# Shaping a minibinder for a DNA repair methyltransferase

The target is methylated-DNA--protein-cysteine methyltransferase from unclassified Candidatus Bipolaricaulota, possibly one domain of it: MHWGAVRTSWGIFHTAWDEHGICRLEFPGRRPAARPTSSQLLTRLTRELEAFFQGERREFSLPLSLAGTPFQLAVWEELRKVPYGTVVSYGELASRIGRPRAARAVGGAVGANPVPILIPCHRVVRASGELGGFGPGPEWKRRLLELEGALEKGPGRLLGGRAPSAAPAEA

The starting binder has 80 residues: MLEKIFDEFAEALREFLKRQGIRITEQRARVYRKEFRENPLKFLRYNYRTYQANGFSKEQKEEIDRIFRKYYRKAKEALQ

Structure prediction before any mutation:
């Protein structure tokens, strides 16, 4: 497993990859201890992630190398289907994987996502329209949703502020 | 009649996404309408690529293709 810095206009991210693809993406704030290496995969990720932050790219072409429980992998696979600028609730995602009563466990799998942004866990919100949690922190989730036009720009939306309505917020 | 074409497109897309448990937010719908008004054909080409690049199944991508081709044709005819 190799590590590298992904230098972007939104900060310095860190990524890990193997022979099969991207394994991890970590938000700015903590530097991994491993010695960095270079690769074409790191160069591609840096270019695509910067274009994404500039609003010039909405999808990624990078291969992923994911390891997790069958349940985690099922959740992450369904997340890959959630398009730019759209959202899904924890309950809806649970239903999609055939576990409609497992929304809390889905939240755990969403939080364990090793490659945020590339697997768009920031697009999972509560049925109420509240944003819910995000491993890198709520400010990063808000910023991503605002970039995608899924959330109107504004000051904090922890509870019912100017957060986008999750209408239609059916069960 | 571009507004009616957009309304029908948005409903078809929303219905497809709803079967996947996916919702377009009100803010994103407003952005889509604005982008469609500015350039309907460019809007449809760009979002087609977005939806085709996602992790949908082959069958789901075929349905996406049918939706976008239908409304591209309608928008193109309306602009003539």
């Amino acid at each position: 497993m190799h590590w590298g810095a992904v230098r972007t206009s939104w900060g310095i991210f860190h990524t890990a990859w193997d022979e099969h693809g991207i394994c991890r993406l970590e938000f700015p704030g903590r530097r991994p201890a491993a010695r960095p290496t270079s690769s074409q995969l790191l160069t591609r990720l840096t270019r695509e992630l910067e274009a994404f932050f500039q609003g010039e790219r909405r999808e990624f072409s990078l291969p992923l190398s994911l390891a997790g429980t069958p349940f985690q992998l099922a959740v992450w696979e369904e997340l890959r289907k959630v398009p730019y600028g759209t959202v899904v609730s924890y309950g809806e995602l649970a239903s999609r994987i055939g576990r409609p009563r497992a929304a809390r466990a889905v939240g755990g799998a969403v939080g364990a996502n090793p490659v945020p942004i590339l697997i768009p866990c920031h697009r999972v919100v509560r049925a109420s329209g509240e944003l819910g949690g995000f491993g890198p922190g709520p400010e990063w989730k808000r910023r991503l949703l605002e970039l995608e036009g899924a959330l109107e720009k504004g000051p904090g939306r922890l509870l019912g502020g100017r957060a986008p309505s999750a209408a239609p917020a059916e069960a | 009649m571009l507004e009616k074409i957009f309304d029908e497109f948005a409903e078809a897309l929303r219905e497809f996404l709803k079967r996947q448990g996916i919702r377009i937010t009100e803010q994103r719908a407003r952005v889509y309408r604005k982008e469609f008004r500015e350039n309907p054909l460019k809007f449809l080409r760009y979002n087609y690529r977005t939806y085709q690049a996602n992790g949908f199944s082959k069958e789901q991508k075929e349905e996406i293709d049918r939706i976008f081709r239908k409304y591209y044709r309608k928008a193109k005819e309306a602009l003539q």

The site consists mostly of loops. The target's stretch from R80 to V88 offers nonpolar side chains and exposed backbone, with charged E92 and R96 nearby. Two more target patches lie around R58 and from E148 to E152.

All structures and outcomes here come from computation, so they are plausible predictions that no experiment has checked. Each candidate is compared with the baseline, the best design so far.

## The binder loops along the target's central stretch

What happens when the binder takes Y51R and F56Y together? The candidate scores below the starting design. Both original rings rest against the target's P83, and F56 also meets its K81, while the mutant cannot be placed reliably. Adding charge and polarity around a proline may spoil a nonpolar contact, though neither mutation can be blamed alone.

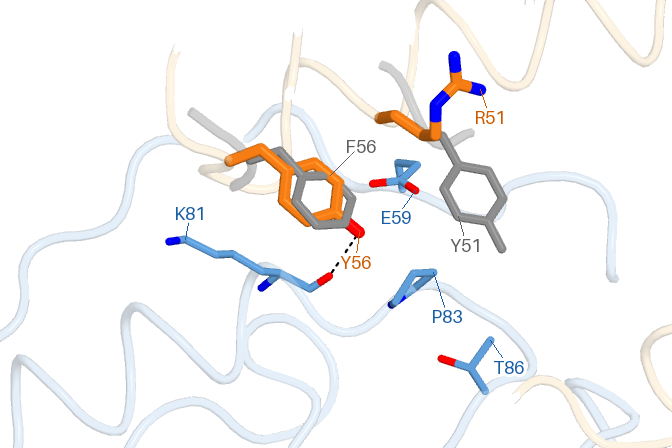
Y51R and F56Y near target K81 and P83, with old side chains in gray, new ones in orange and target residues in blue. Dashes in these pictures mark polar contacts in a single prediction; the text follows the consensus of the predictions, so the two can differ.

How does the binder fare with R23N and I24F? It also scores below the baseline. Binder R23 lies against target V87, shares a backbone hydrogen bond with it and forms a salt bridge with target E92, whereas I24 only grazes target T86. The mutant's position is uncertain, so the cost could come from the lost charge, the added bulk or both.

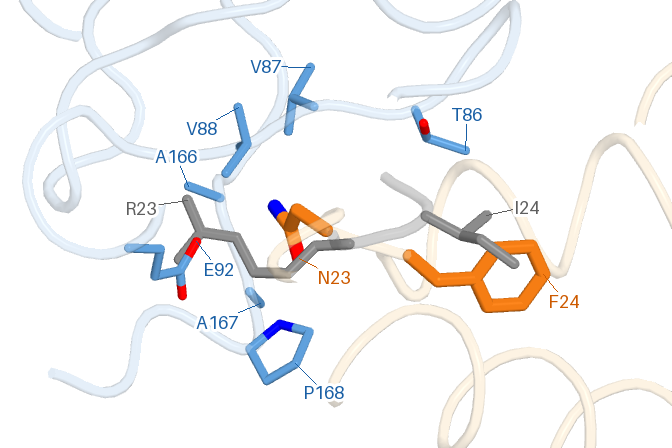
R23N and I24F, laid onto the earlier design's pose, near target T86, V87 and E92.

What does N54S do? It scores far above the baseline and takes its place. The binder's asparagine sits against target P83, while the smaller serine only brushes target R80, K81 and P83. The salt bridge from binder R23 to target E92 also disappears. These contacts do not explain the gain, although asparagine may fit this loop awkwardly.

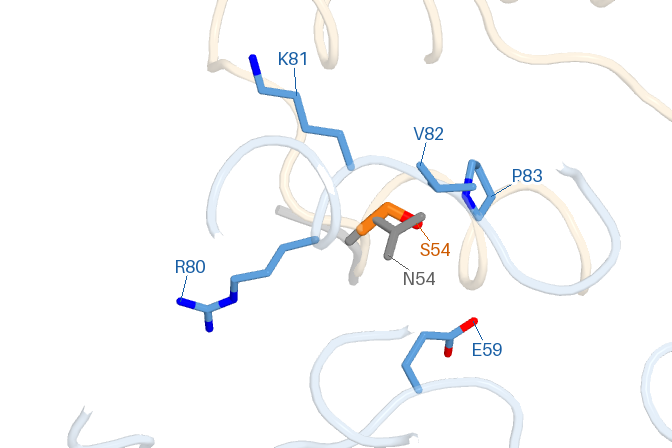
N54S beside target R80, K81 and P83.

## The helix edges

Does Q27G, in the binder's second helix, make a difference? Yes, it scores below the baseline. Glutamine lies across target A150, L151 and E152, whereas glycine hardly reaches target G149 and E152. In this design the lost contact probably matters, and glycine's flexibility may also loosen the helix.

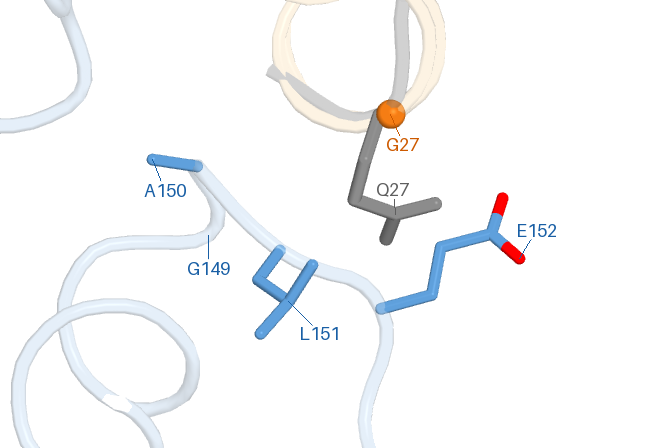
Q27G beside target G149, A150, L151 and E152.

And A53G, in the third helix? The result is about level with the baseline, so alanine stays. The binder gives up most of its contact with target E59, while its R23 regains the salt bridge to target E92. Either the methyl group contributes little or the two effects offset each other.

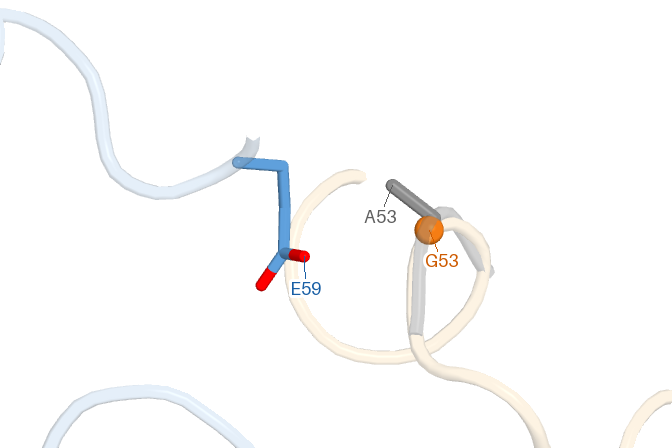
A53G next to target E59.

## The side chains around target P83 and V87

What comes of F56M? This candidate scores below the baseline. In the binder loop after the third helix, methionine touches target P83 just as phenylalanine does, so a missing partner is not the explanation. A flat, rigid aromatic ring may suit the face of a proline better than a flexible chain.

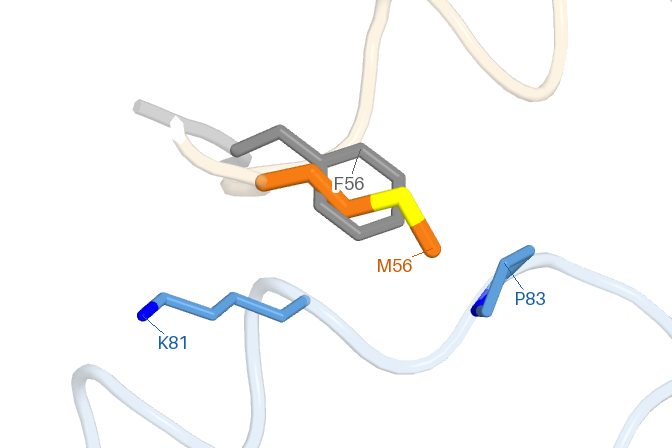
F56M beside target K81 and P83.

Where does R23F land? It roughly ties the baseline and is not kept. The binder's backbone hydrogen bond to target V87 survives, while the side chain trades contact with V87 for target A166. Such different residues performing alike suggests that the backbone matters more here than the positive charge.

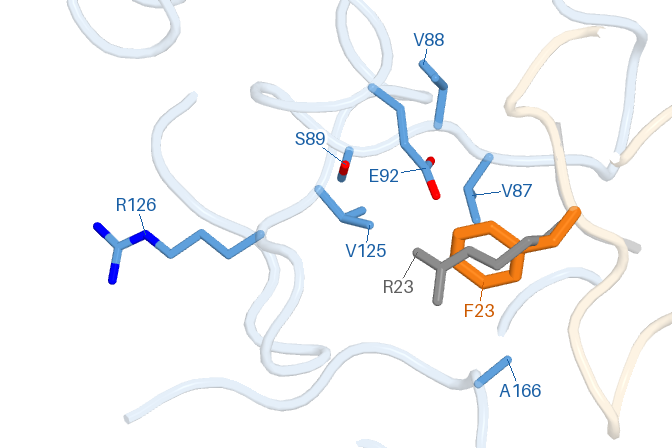
R23F near target V87, E92 and A166.

What about I22R, one residue earlier in that loop? It scores far below the baseline. Binder I22 nestles among target P83, T86 and V88, and with arginine no dependable arrangement of the complex emerges. A long, charged side chain is probably a poor match for this largely nonpolar patch.

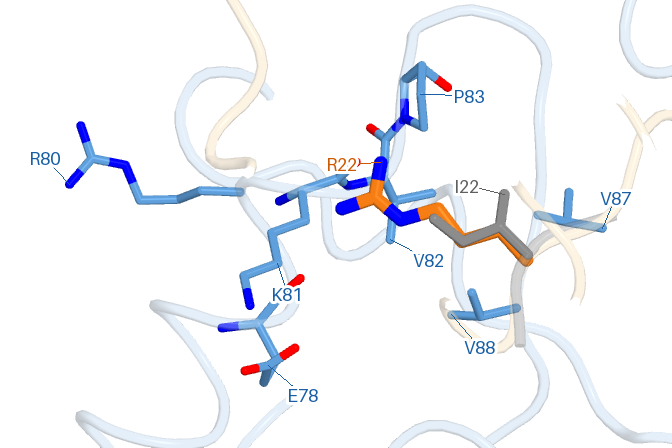
I22R, laid onto the earlier design's pose, near target V82, P83 and V88.

How does the design respond to F56G? It drops below the baseline. Without the ring, binder position 56 leaves target P83 and only skims target K81, and binder G55 loses its backbone hydrogen bond with target R80. Binder S54 settles against P83, apparently without compensating. The phenylalanine may both cover the proline and hold the neighboring backbone in place.

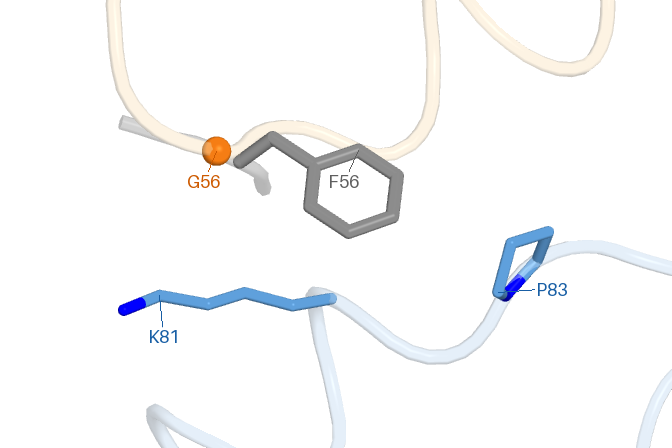
F56G beside target K81 and P83.

What is the effect of I22S? The candidate scores far below the baseline. Serine makes a hydrogen bond to target R96, and binder L17 comes against target P83, but the isoleucine's fit among target P83, T86 and V88 is gone. With both a small polar residue and a large charged one faring badly, position 22 appears to need nonpolar bulk.

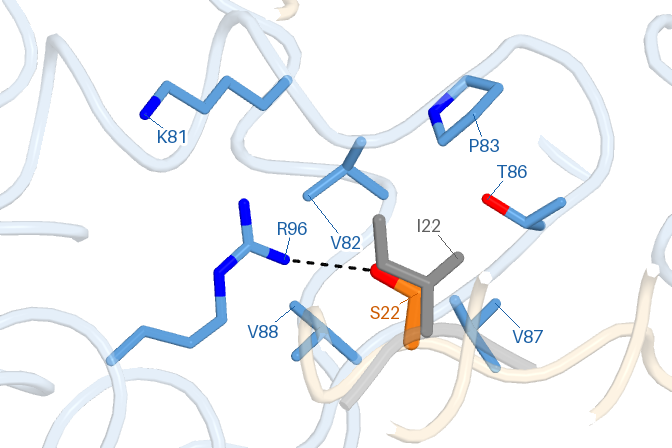
I22S among target P83, T86, V88 and R96.

## The helices facing target R58 and G149

What follows from T50G, in the binder's third helix? It lands far below the baseline. Threonine leans on target R58, and the glycine version has no trustworthy docked position. Removing the side chain may cost that contact and destabilize the helix as well, two effects that cannot be separated here.

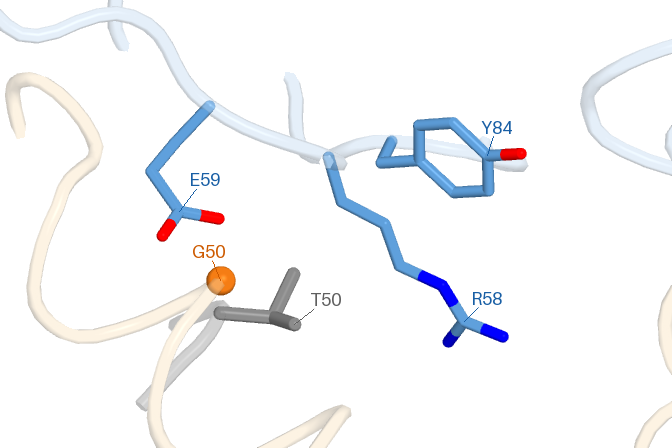
T50G near target R58, E59 and Y84.

How do Q27G and Y46F perform as a pair? They score below the baseline. Binder position 27 again loses its hold on target A150, L151 and E152, while F46 keeps the tyrosine's contact with target R58. Since Q27G alone also scores below this baseline, it could account for the result without any cost from the missing hydroxyl.

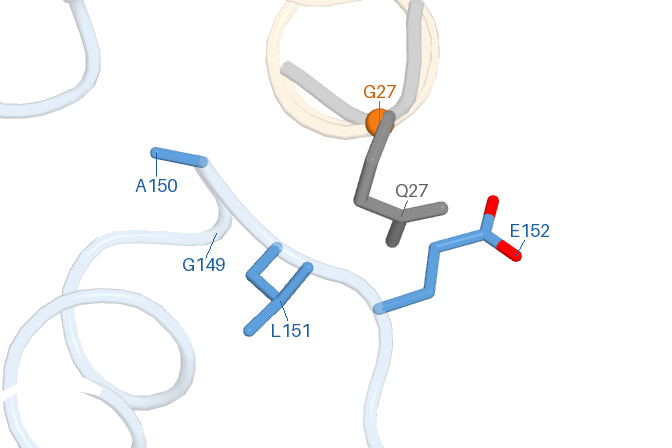
Q27G, from the pair with Y46F, beside target A150, L151 and E152.

What does Y46R bring? It scores above the baseline and is carried forward. The binder's new arginine still lies against target R58 and adds a hydrogen bond to the backbone of the target's G55. Two positive charges now sit close together, but arginines can stack, and the new bond may outweigh any repulsion.

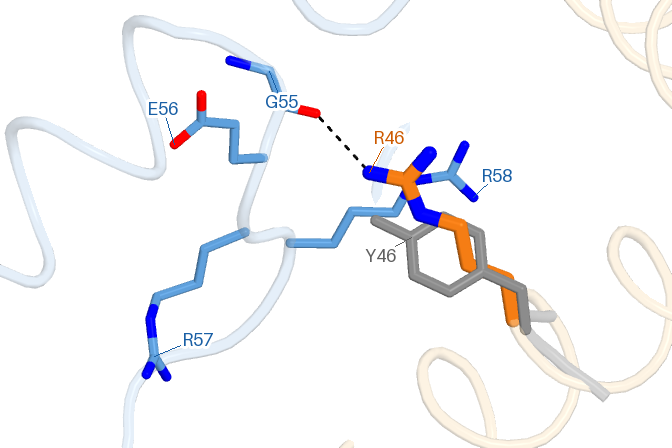
Y46R beside target G55, E56, R57 and R58.

How does the combination of V31I and Y51F compare? It scores above the baseline, and both mutations stay. In the binder's second helix, the longer isoleucine rests on target G149, which valine scarcely reaches. In the third, F51 keeps the ring contact with target P83.

Closer nonpolar packing may explain the gain, though neither mutation is tested alone. It comes despite binder R28 losing contact with target G85 and binder E35 losing a salt bridge with target R58.

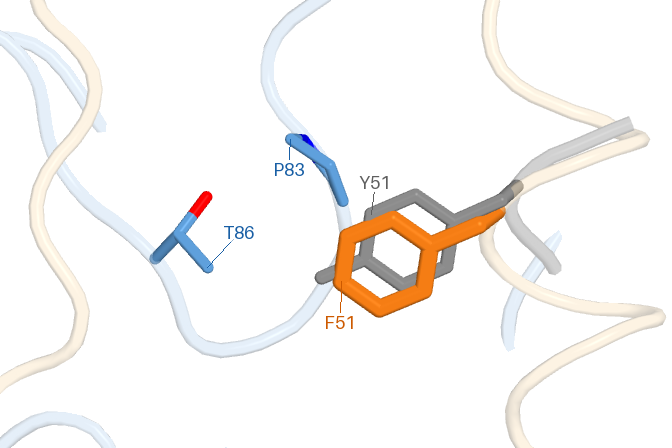
Y51F beside target P83 and T86.

## The target's loop around A150 and the rim at R80

What does Q27G do on this baseline? It scores about the same and is not adopted. Binder Q27 now touches only target L151 and E152, so with its A150 contact already gone there may be less to lose. Glycine again makes only faint contact, while binder R28 regains target G85 and binder R23 shifts its packing from target V87 to L159. A mutation's cost can depend on the design around it.

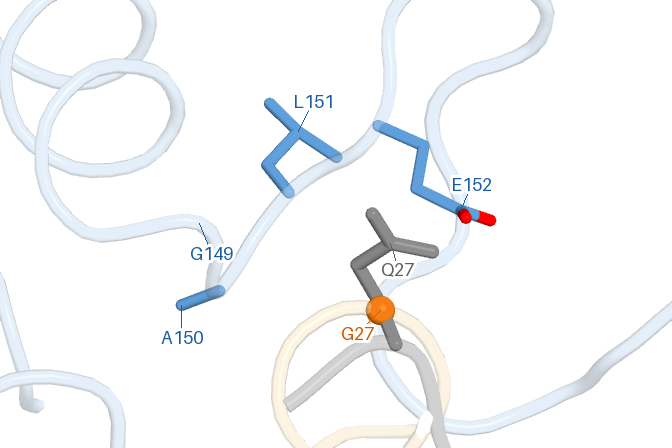
Q27G near target G149, L151 and E152.

What happens with T25R and R28S? Together they score far below the baseline. Binder T25 sits against target V87 and A150 and hydrogen bonds to the A150 backbone, while binder R28 bonds to the backbones of target E148 and G149. The mutant finds no convincing placement. Disrupting this network is a likely cause, though each mutation's share is unknown.

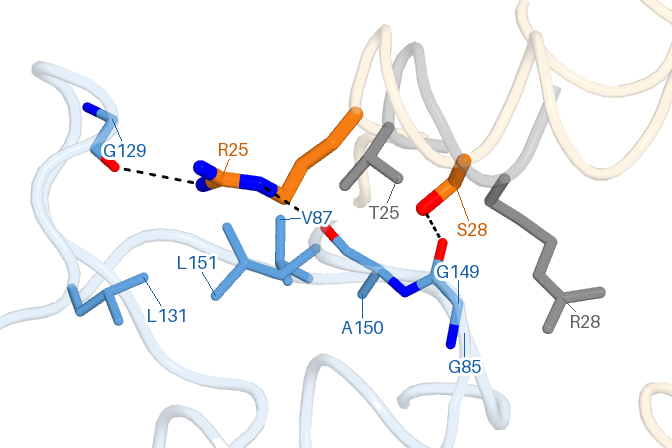
T25R and R28S near target G85, V87, G149 and A150.

Where do A53G and S54T leave the design? They score above the baseline and become part of it. Binder G53 largely lets go of target E59, but T54 fits against target K81 and P83, which serine only brushes. Threonine's extra methyl group may fill this space in a way that asparagine's amide does not. A53G alone makes little difference on an earlier baseline, which points toward S54T without isolating it.

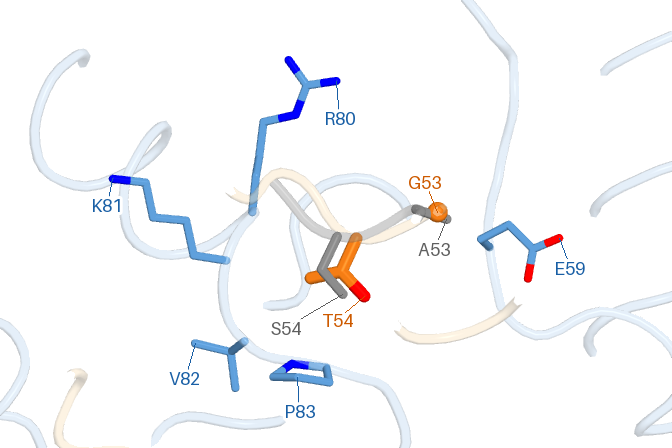
S54T and A53G near target E59, K81 and P83.

Do Q27N and G55Y change the picture? The pair scores about level with the baseline, which stays as it is. Binder N27 keeps contact with target L151 and E152 and adds a hydrogen bond to the backbone of target G149. Binder Y55 retains the backbone bond with target R80, adding packing and another hydrogen bond there. The extra contacts yield no clear gain, perhaps because exposed polar groups already bond well with water.

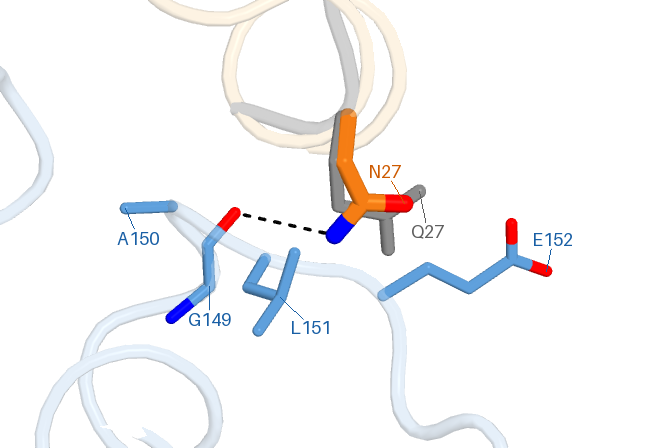
Q27N beside target G149, L151 and E152.

## The whole interface

The best design overall scores far above the start and carries V31I, Y46R, Y51F, A53G and N54T, the last by way of serine: MLEKIFDEFAEALREFLKRQGIRITEQRARIYRKEFRENPLKFLRRNYRTFQGTGFSKEQKEEIDRIFRKYYRKAKEALQ

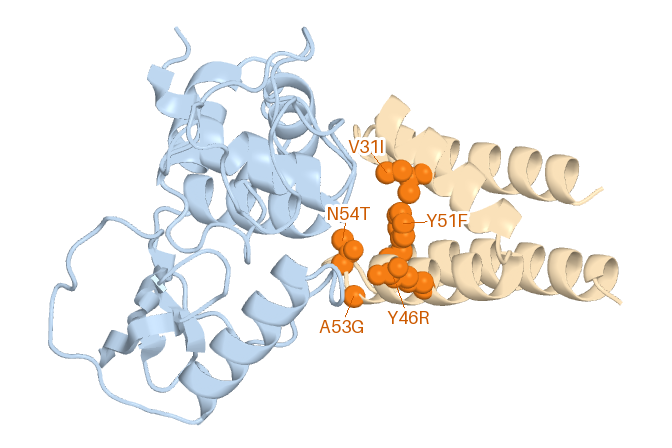
The final complex, with the target in pale blue, the binder in pale orange and side chains that differ from the start as orange spheres.

The predictions favor a binder that covers the target's P83 with nonpolar side chains. That means isoleucine at binder position 22, aromatic rings at 51 and 56, and a compact residue at 54, with threonine in the best design.

They also favor hydrogen bonds to the target's exposed backbone, from binder R23 to V87, binder T25 to A150, binder R28 to E148 and G149, and binder G55 to R80. Beside target R58, the preferred binder residues are threonine at 50 and arginine at 46, while binder I31 rests on target G149.

Binder positions 23, 27, 53 and 55 tolerate some substitutions, depending on their surroundings. The predictions argue against a polar or charged residue at 22, glycine at 50, removing the ring at 56, and replacing T25 and R28 together.